# Minibinder variants against phosphatase NudJ

Target, phosphatase NudJ from Pseudomonadota: MRSTLHERWINMDWTPHITVAAIIESEQGFLLIEESSDGATVFNQPAGHWDEGETLIEAVARETLEESAWHFEPQAIVGIYQYTSPTNQTTYLRVCYCGRHHSHAPDRALDTGILRTVWLTRDEIANLPNLRSPMVLRCIARFYLVEASRRLGDSWKLSLDVYIYSDIPTDDLAYGFRHEDFVQLELAWYF

Starting binder: SKKKLTKKQKEDFQQAVKEILKDGIQKIAKVQAEGGDDMEEKIMEIMSDVYEKLMKAILEYDAQ

Here is the predicted structure of the unmutated complex.
Amino acid sequence: MRSTLHERWINMDWTPHITVAAIIESEQGFLLIEESSDGATVFNQPAGHWDEGETLIEAVARETLEESAWHFEPQAIVGIYQYTSPTNQTTYLRVCYCGRHHSHAPDRALDTGILRTVWLTRDEIANLPNLRSPMVLRCIARFYLVEASRRLGDSWKLSLDVYIYSDIPTDDLAYGFRHEDFVQLELAWYF
Amino acid sequence: SKKKLTKKQKEDFQQAVKEILKDGIQKIAKVQAEGGDDMEEKIMEIMSDVYEKLMKAILEYDAQ
């Protein structure tokens, strides 16, 4: 069934919202934040909207500092993800960066609505009942593929994955294609 | 990077992203309407092109 994608295409007034997210790994796992969202608490990557006057790299570094008190140097784009929220019909474009964290400012107050930061392993994240979005786990899965390519001693390169989806979450870009007539491509770029 | 980006630079980037996505969605919708044995391959090619264009637009914007 392809009607949802056609509906969005016919409605020419949709405007994607650009957000950025950070994937940060240490020996303890991946850096996540616990935040308040619409009356509930959820776990997410450090993430947020892009502000006027800044690049996306500057935005993701700023959001990471504001939400986790970690300084972050982006080194690669892990993936670009689009989804439309079924609740408010907003289309989001999420650009996920990975890179190096290199100092912590533990005395810095976190942004309003951020409850705490945590380091969680992939398995711990997969078992969370209140993850903000399945994009968090997709970003981590993609990060492992990108990291494996890099560890094989390759220079930077564009890497491609092809996915065939049979059960696509309602908040995924590919939901309009949910009856398996398509593939989703994910690209990474080291810079 | 060192200089604050202008409102025009932001707006041009947002418009470029919007046009890339709109074009890709329109192409995919046409391929789905036509159908055929090669539909999956054609959609894969369109999505690859969309993501390459988005990546270029983001990198160019980040380089300013």

Every structure and binding outcome described here was predicted by computation, and none was measured.

## Q26I

Binder Q26, in helix 1, had no steady contact with the target. Compared with the starting design, swapping it for isoleucine produced far looser predicted binding. The variant could not be placed reliably on the target. The contacts did not explain the loss, though a greasy, β-branched side chain may have suited this part of the helix poorly.

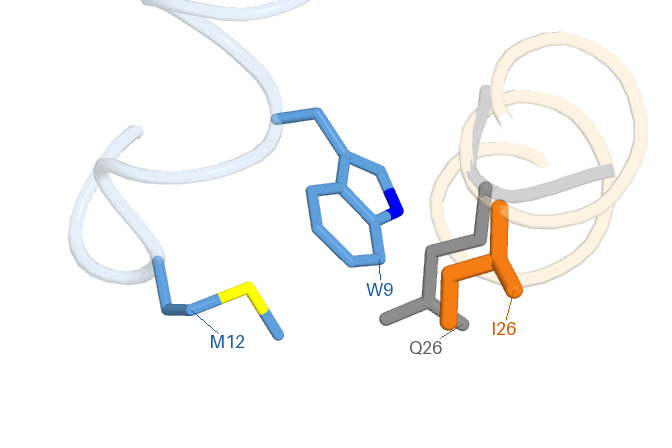
Q26I overlaid on the earlier pose near target W9 and M12, with the old side chain gray, the new one orange and target residues blue. Here and below, any dashes link polar atoms that lie close in one sampled model; some don't hold up in repeat predictions, and the text doesn't count them.

## Q32A

Farther along helix 1, binder Q32 also lacked a steady partner on the target. The binder bearing Q32A was predicted to stick far worse than the starting design, and its binding mode became uncertain. Alanine normally sits well in a helix, and no lost glutamine contact accounted for the result.

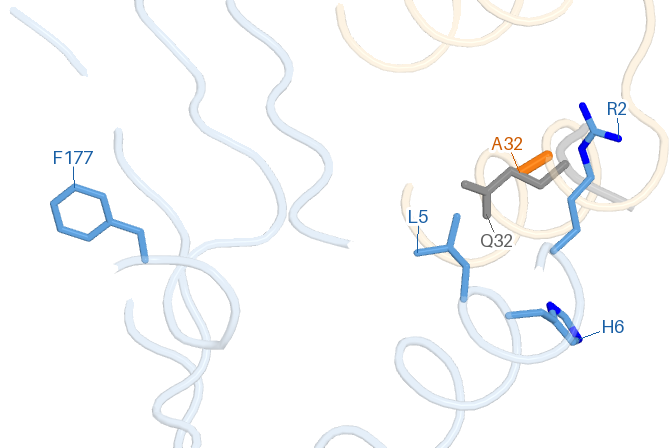
Q32A with target R2, L5, H6 and F177.

## D62L

Binder D62, in helix 2, lay against target L56 and I57, hydrogen-bonding to their backbone and to target Y97. The D62L variant was predicted to lose much of the starting design's affinity. No dependable complex emerged. Leucine is close to aspartate in shape, but its side chain cannot hydrogen-bond, which probably left those polar target groups without a partner.

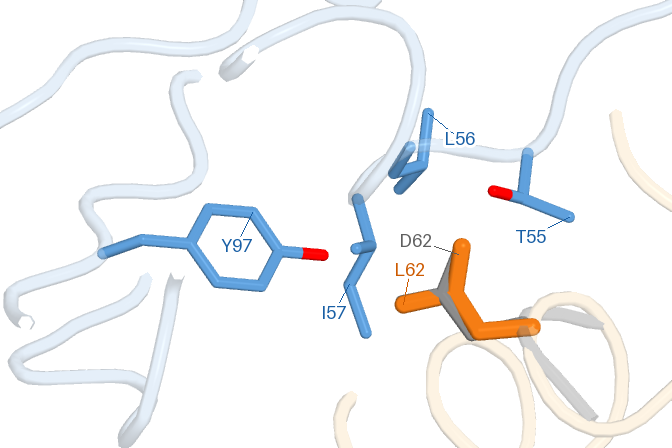
D62L overlaid on the earlier pose, with target T55, L56, I57 and Y97.

## D62K

This swap put a long, positive side chain where the binder's aspartate had met target L56, I57 and Y97. With D62K, the design ended up a far weaker predicted binder, without a trustworthy pose. Target L56 and I57 begin a helix, where exposed backbone NH groups generally favor an acceptor, so lysine was probably a poor match. The starting design remained the current lead.

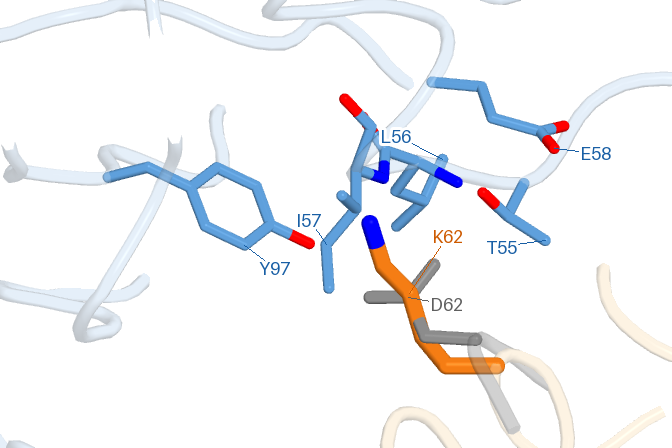
D62K overlaid on the earlier pose, with target T55 through E58 and Y97.

## M55L

Binder M55, in helix 2, rested on a hydrophobic patch formed by target I77, I80 and L187. Compared with the current lead, M55L produced tighter predicted binding.

Leucine kept those partners and also reached target W189, while binder K18 picked up a contact with target P16. The branched, less flexible side chain may have fitted the patch more snugly than methionine. M55L was carried forward.

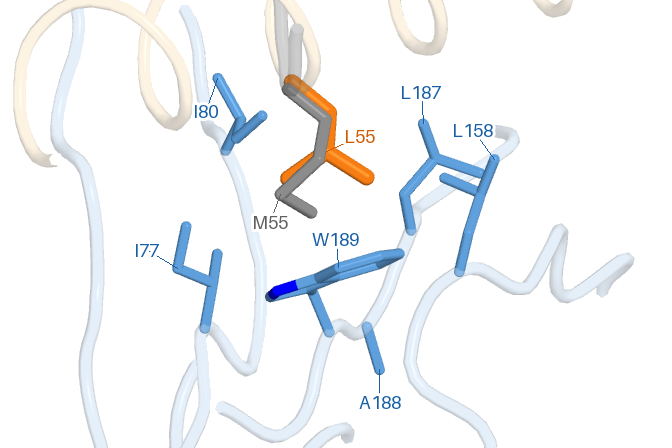
M55L among target I77, I80, L187 and W189.

## D62K on the M55L background

In the new lead, binder D62 still bonded to target Y97 and the backbone of L56 and I57. The binder bearing D62K was expected to hold the target far worse than the current lead. Again it had no reliable pose, suggesting that the packing of binder L55 could not make up for the missing carboxylate.

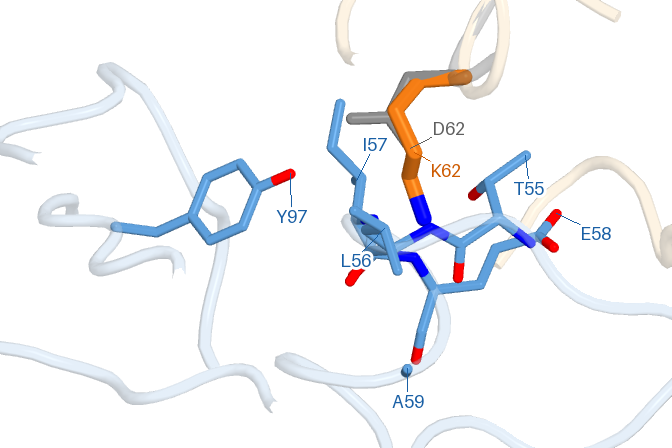
D62K superimposed on the M55L design's pose, with target T55 through A59 and Y97.

## D62E

Glutamate kept the negative charge of binder D62 and added a methylene to the side chain that contacted target L56, I57 and Y97. The D62E variant lost a great deal of computed affinity relative to the current lead, and no convincing bound arrangement was found. Charge alone was apparently not enough: the hydrogen bonds probably depended on aspartate's shorter reach.

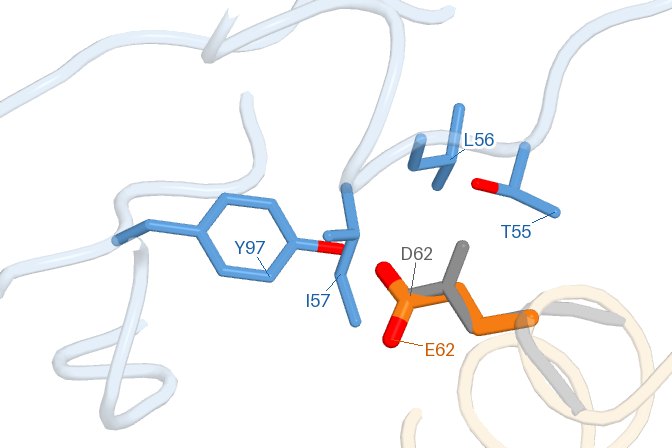
D62E overlaid on the earlier pose, beside target T55, L56, I57 and Y97.

## Y61F

Binder Y61, in helix 2, hydrogen-bonded to target W50 and the backbone of E54, and leaned on T55 and L56. With Y61F swapped in, the design came out a weaker predicted binder than the current lead.

The phenyl ring touched target W50, T55 and L56, but the hydrogen bonds went with the hydroxyl. Binder L5 gained contact with target E54 while losing its backbone bond to target G53, and binder K7 left target E52. The hydroxyl seemed to help seat the binder against this target loop.

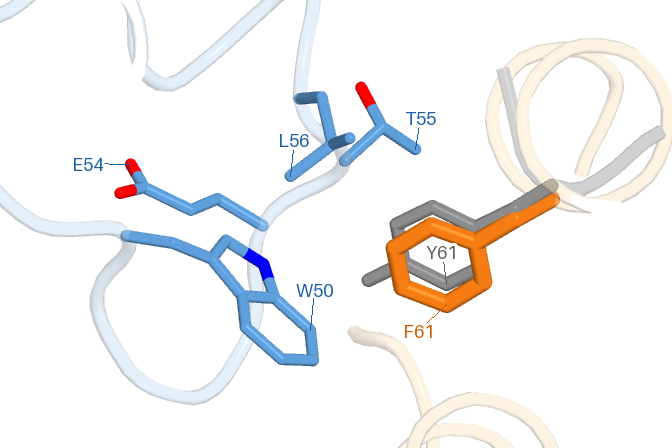
Y61F with target W50, E54, T55 and L56.

## K22T

Binder K22, in helix 1, lay against target W14. Relative to the current lead, K22T gave far looser modelled binding, with no well-defined placement on the target. Threonine is short, β-branched and a poor helix former, so it may have unsettled helix 1 or fallen short of the tryptophan ring.

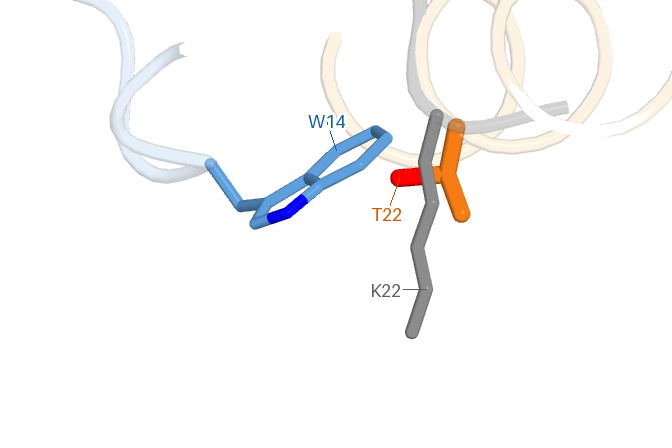
K22T overlaid on the earlier pose, next to target W14.

## D62I

Isoleucine replaced binder D62, the hydrogen-bonding partner of target Y97 and the L56 and I57 backbone. The binder bearing D62I was predicted to stick far worse than the current lead, and its position on the target was unresolved. As with leucine, hydrophobic bulk apparently could not stand in for aspartate's polar bonds.

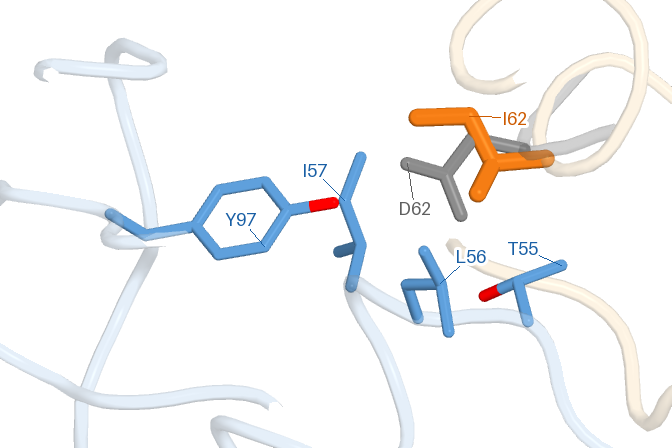
D62I superimposed on the earlier pose, with target T55, L56, I57 and Y97.

## I25Q

Binder I25, in helix 1, made contact with target W9. The I25Q variant was predicted to gain affinity over the current lead.

Glutamine touched the same tryptophan, and binder K18 lost its contact with target P16, so the contacts offered no clear explanation. Glutamine may have suited a partly exposed helical site better while still lying against the indole ring. The current lead became I25Q/M55L.

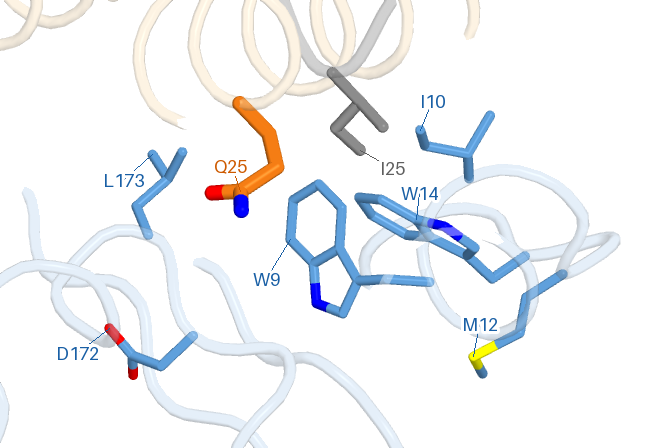
I25Q with target W9, I10, M12 and W14.

## K18L

Binder K18, in helix 1, rested against target W14. Swapping in K18L left the design binding much like the current lead in the prediction. Leucine touched target P16 as well as W14, but the added hydrophobic contact seemed to bring no net benefit over lysine, whose long aliphatic stem can also lie on a ring. Lysine was kept.

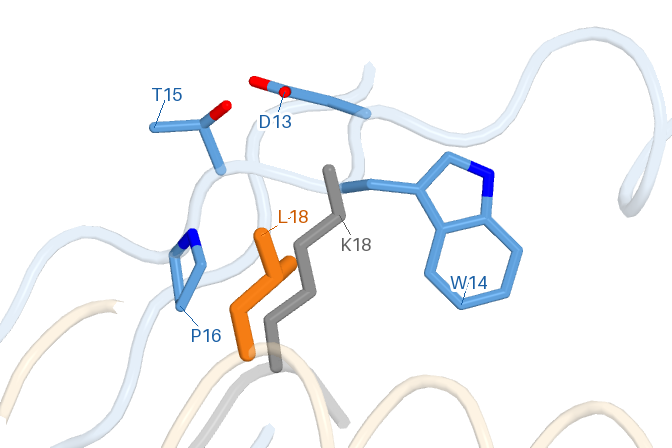
K18L beside target D13, W14, T15 and P16.

## Y61F on the I25Q/M55L background

Here binder Y61 contacted target W50, T55 and L56, with hydrogen bonds to W50 and the E54 backbone. Compared with the current lead, Y61F produced looser predicted binding. Phenylalanine retained only the packing against target T55 and L56, although binder L5 again reached target E54. A loss on both backgrounds pointed to the hydroxyl as a useful part of this tyrosine.

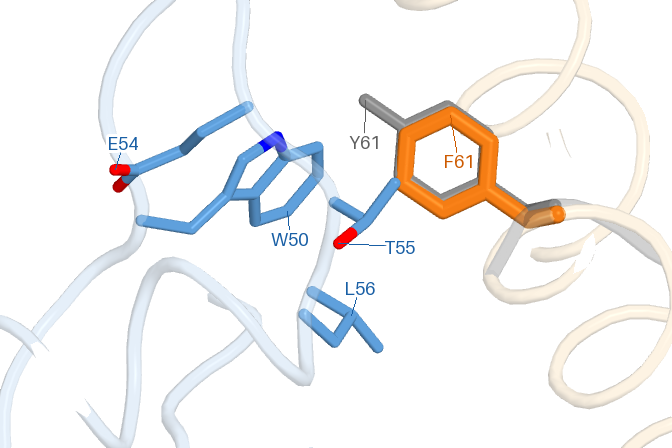
Y61F in the I25Q/M55L binder, with target W50, E54, T55 and L56.

## K22Q

In the current lead, binder K22 no longer had a steady target contact. The binder bearing K22Q was expected to stick about as well as that lead. Glutamine touched target W14, but the swap was not adopted. Although the backgrounds differed, this suggested that the earlier threonine result owed more to side-chain shape or helix preference than to the loss of charge.

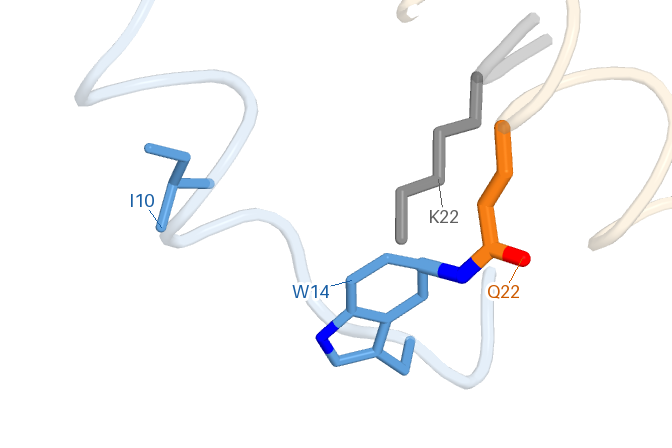
K22Q near target I10 and W14.

## K10H

Binder K10, early in helix 1, sat against target W50 and E52. The K10H variant gained predicted affinity over the current lead.

Histidine kept the same partners. Elsewhere, binder V17 gained contact with target I18, and binder Y61 traded its packing against target L56 for E54. The flat imidazole may have fitted beside the tryptophan better than a flexible lysine, subtly reseating its neighbors. K10H was carried forward with I25Q/M55L.

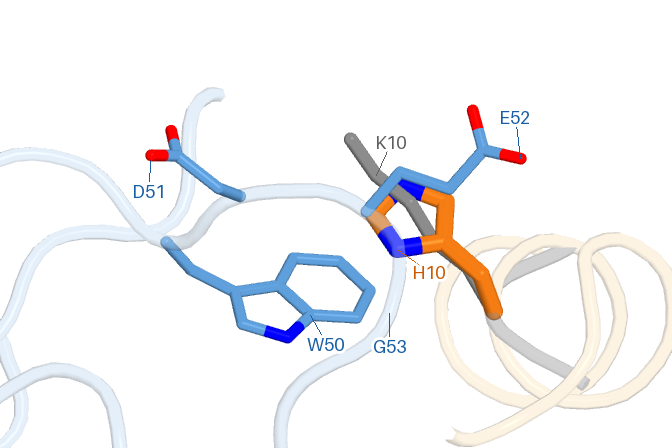
K10H with target W50, D51, E52 and G53.

## L21M

Binder L21, midway along helix 1, contacted target W14 and P16. With L21M swapped in, the design was predicted to bind about as tightly as the current lead. Methionine kept target P16, gave up W14 and extended to the strand residues Q82 and L93. This looked like an even trade, and leucine stayed.

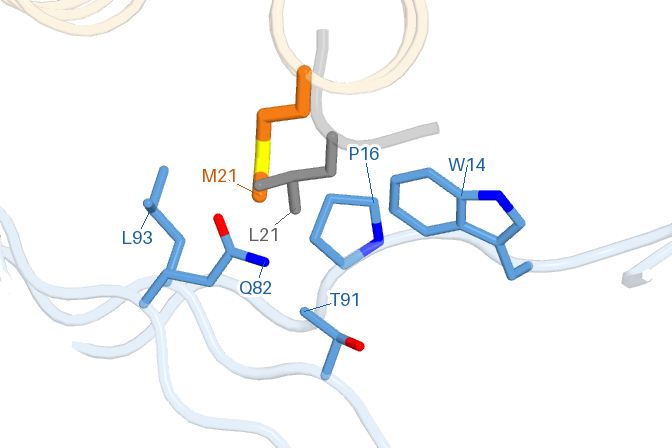
L21M among target W14, P16, Q82 and L93.

## S48T

Binder S48, in helix 2, made no consistent contact with the target. S48T produced computed binding roughly equivalent to that of the current lead. Threonine only grazed target L185, probably burying too little surface to matter. Serine was retained.

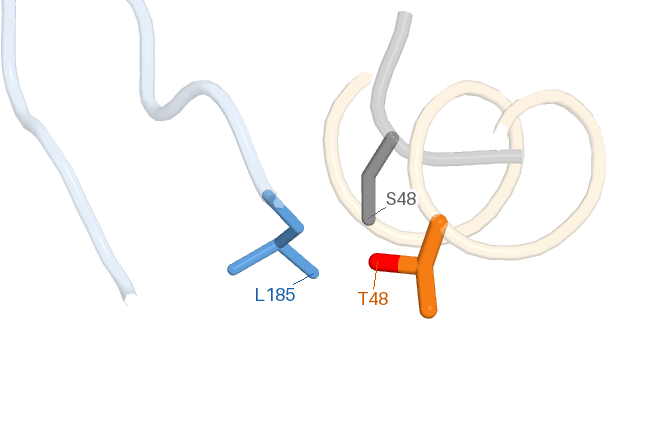
S48T next to target L185.

## Y51R

Binder Y51, in helix 2, lay across target I80, L185, E186 and L187. The binder bearing Y51R was predicted to stick about as well as the current lead.

Arginine found no steady partner, the binder shifted on the target, and binder Q25 lost contact with target W9. The contacts did not explain why these losses carried no clear cost. The swap was not carried forward.

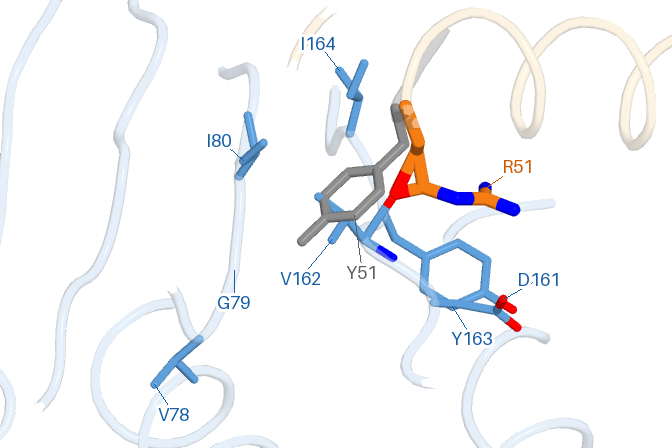
Y51R with target V78 through I80 and D161 through I164.

## K10H/I25Q/M55L

The best design overall carried K10H/I25Q/M55L. It was predicted to bind far better than the starting design, with a confidently modelled interface.

Final binder: SKKKLTKKQHEDFQQAVKEILKDGQQKIAKVQAEGGDDMEEKIMEIMSDVYEKLLKAILEYDAQ

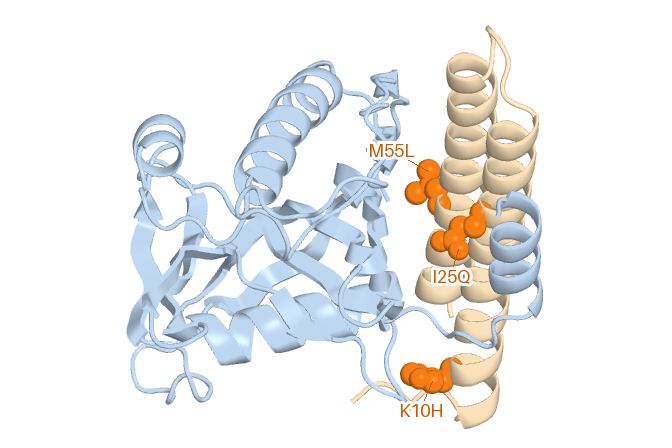
The whole complex, with the target pale blue, the binder pale orange and the K10H/I25Q/M55L side chains as orange spheres.

## What the predictions favored against NudJ

The clearest preference was for precise polar contacts from the end of helix 2. Binder position 62 needed aspartate, facing target Y97 and the backbone of L56 and I57. Position 61 favored tyrosine, whose hydroxyl could bond to target W50 and the E54 backbone.

Hydrophobic side chains carried most of the rest of helix 2. Leucine was preferred over methionine at binder position 55, against target I77, I80, L187 and W189. Binder L54, I58 and L59, along with F13 and V17 in helix 1, also met hydrophobic target residues, but were never varied.

In helix 1, the predictions favored histidine at position 10, beside target W50 and E52, and glutamine at position 25, beside target W9 and W14. In the final model, binder K18 formed a salt bridge with target D13 and a hydrogen bond to the W14 backbone, although K18L had been neutral on an earlier background. L21M, K22Q, S48T and Y51R were also tolerated without benefit, the last with a shifted pose.

The predictions argued against replacing binder D62, even with glutamate, and against removing the Y61 hydroxyl. They also strongly disfavored K22T, Q26I and Q32A, so a binder position with little or no target contact was not necessarily free to change.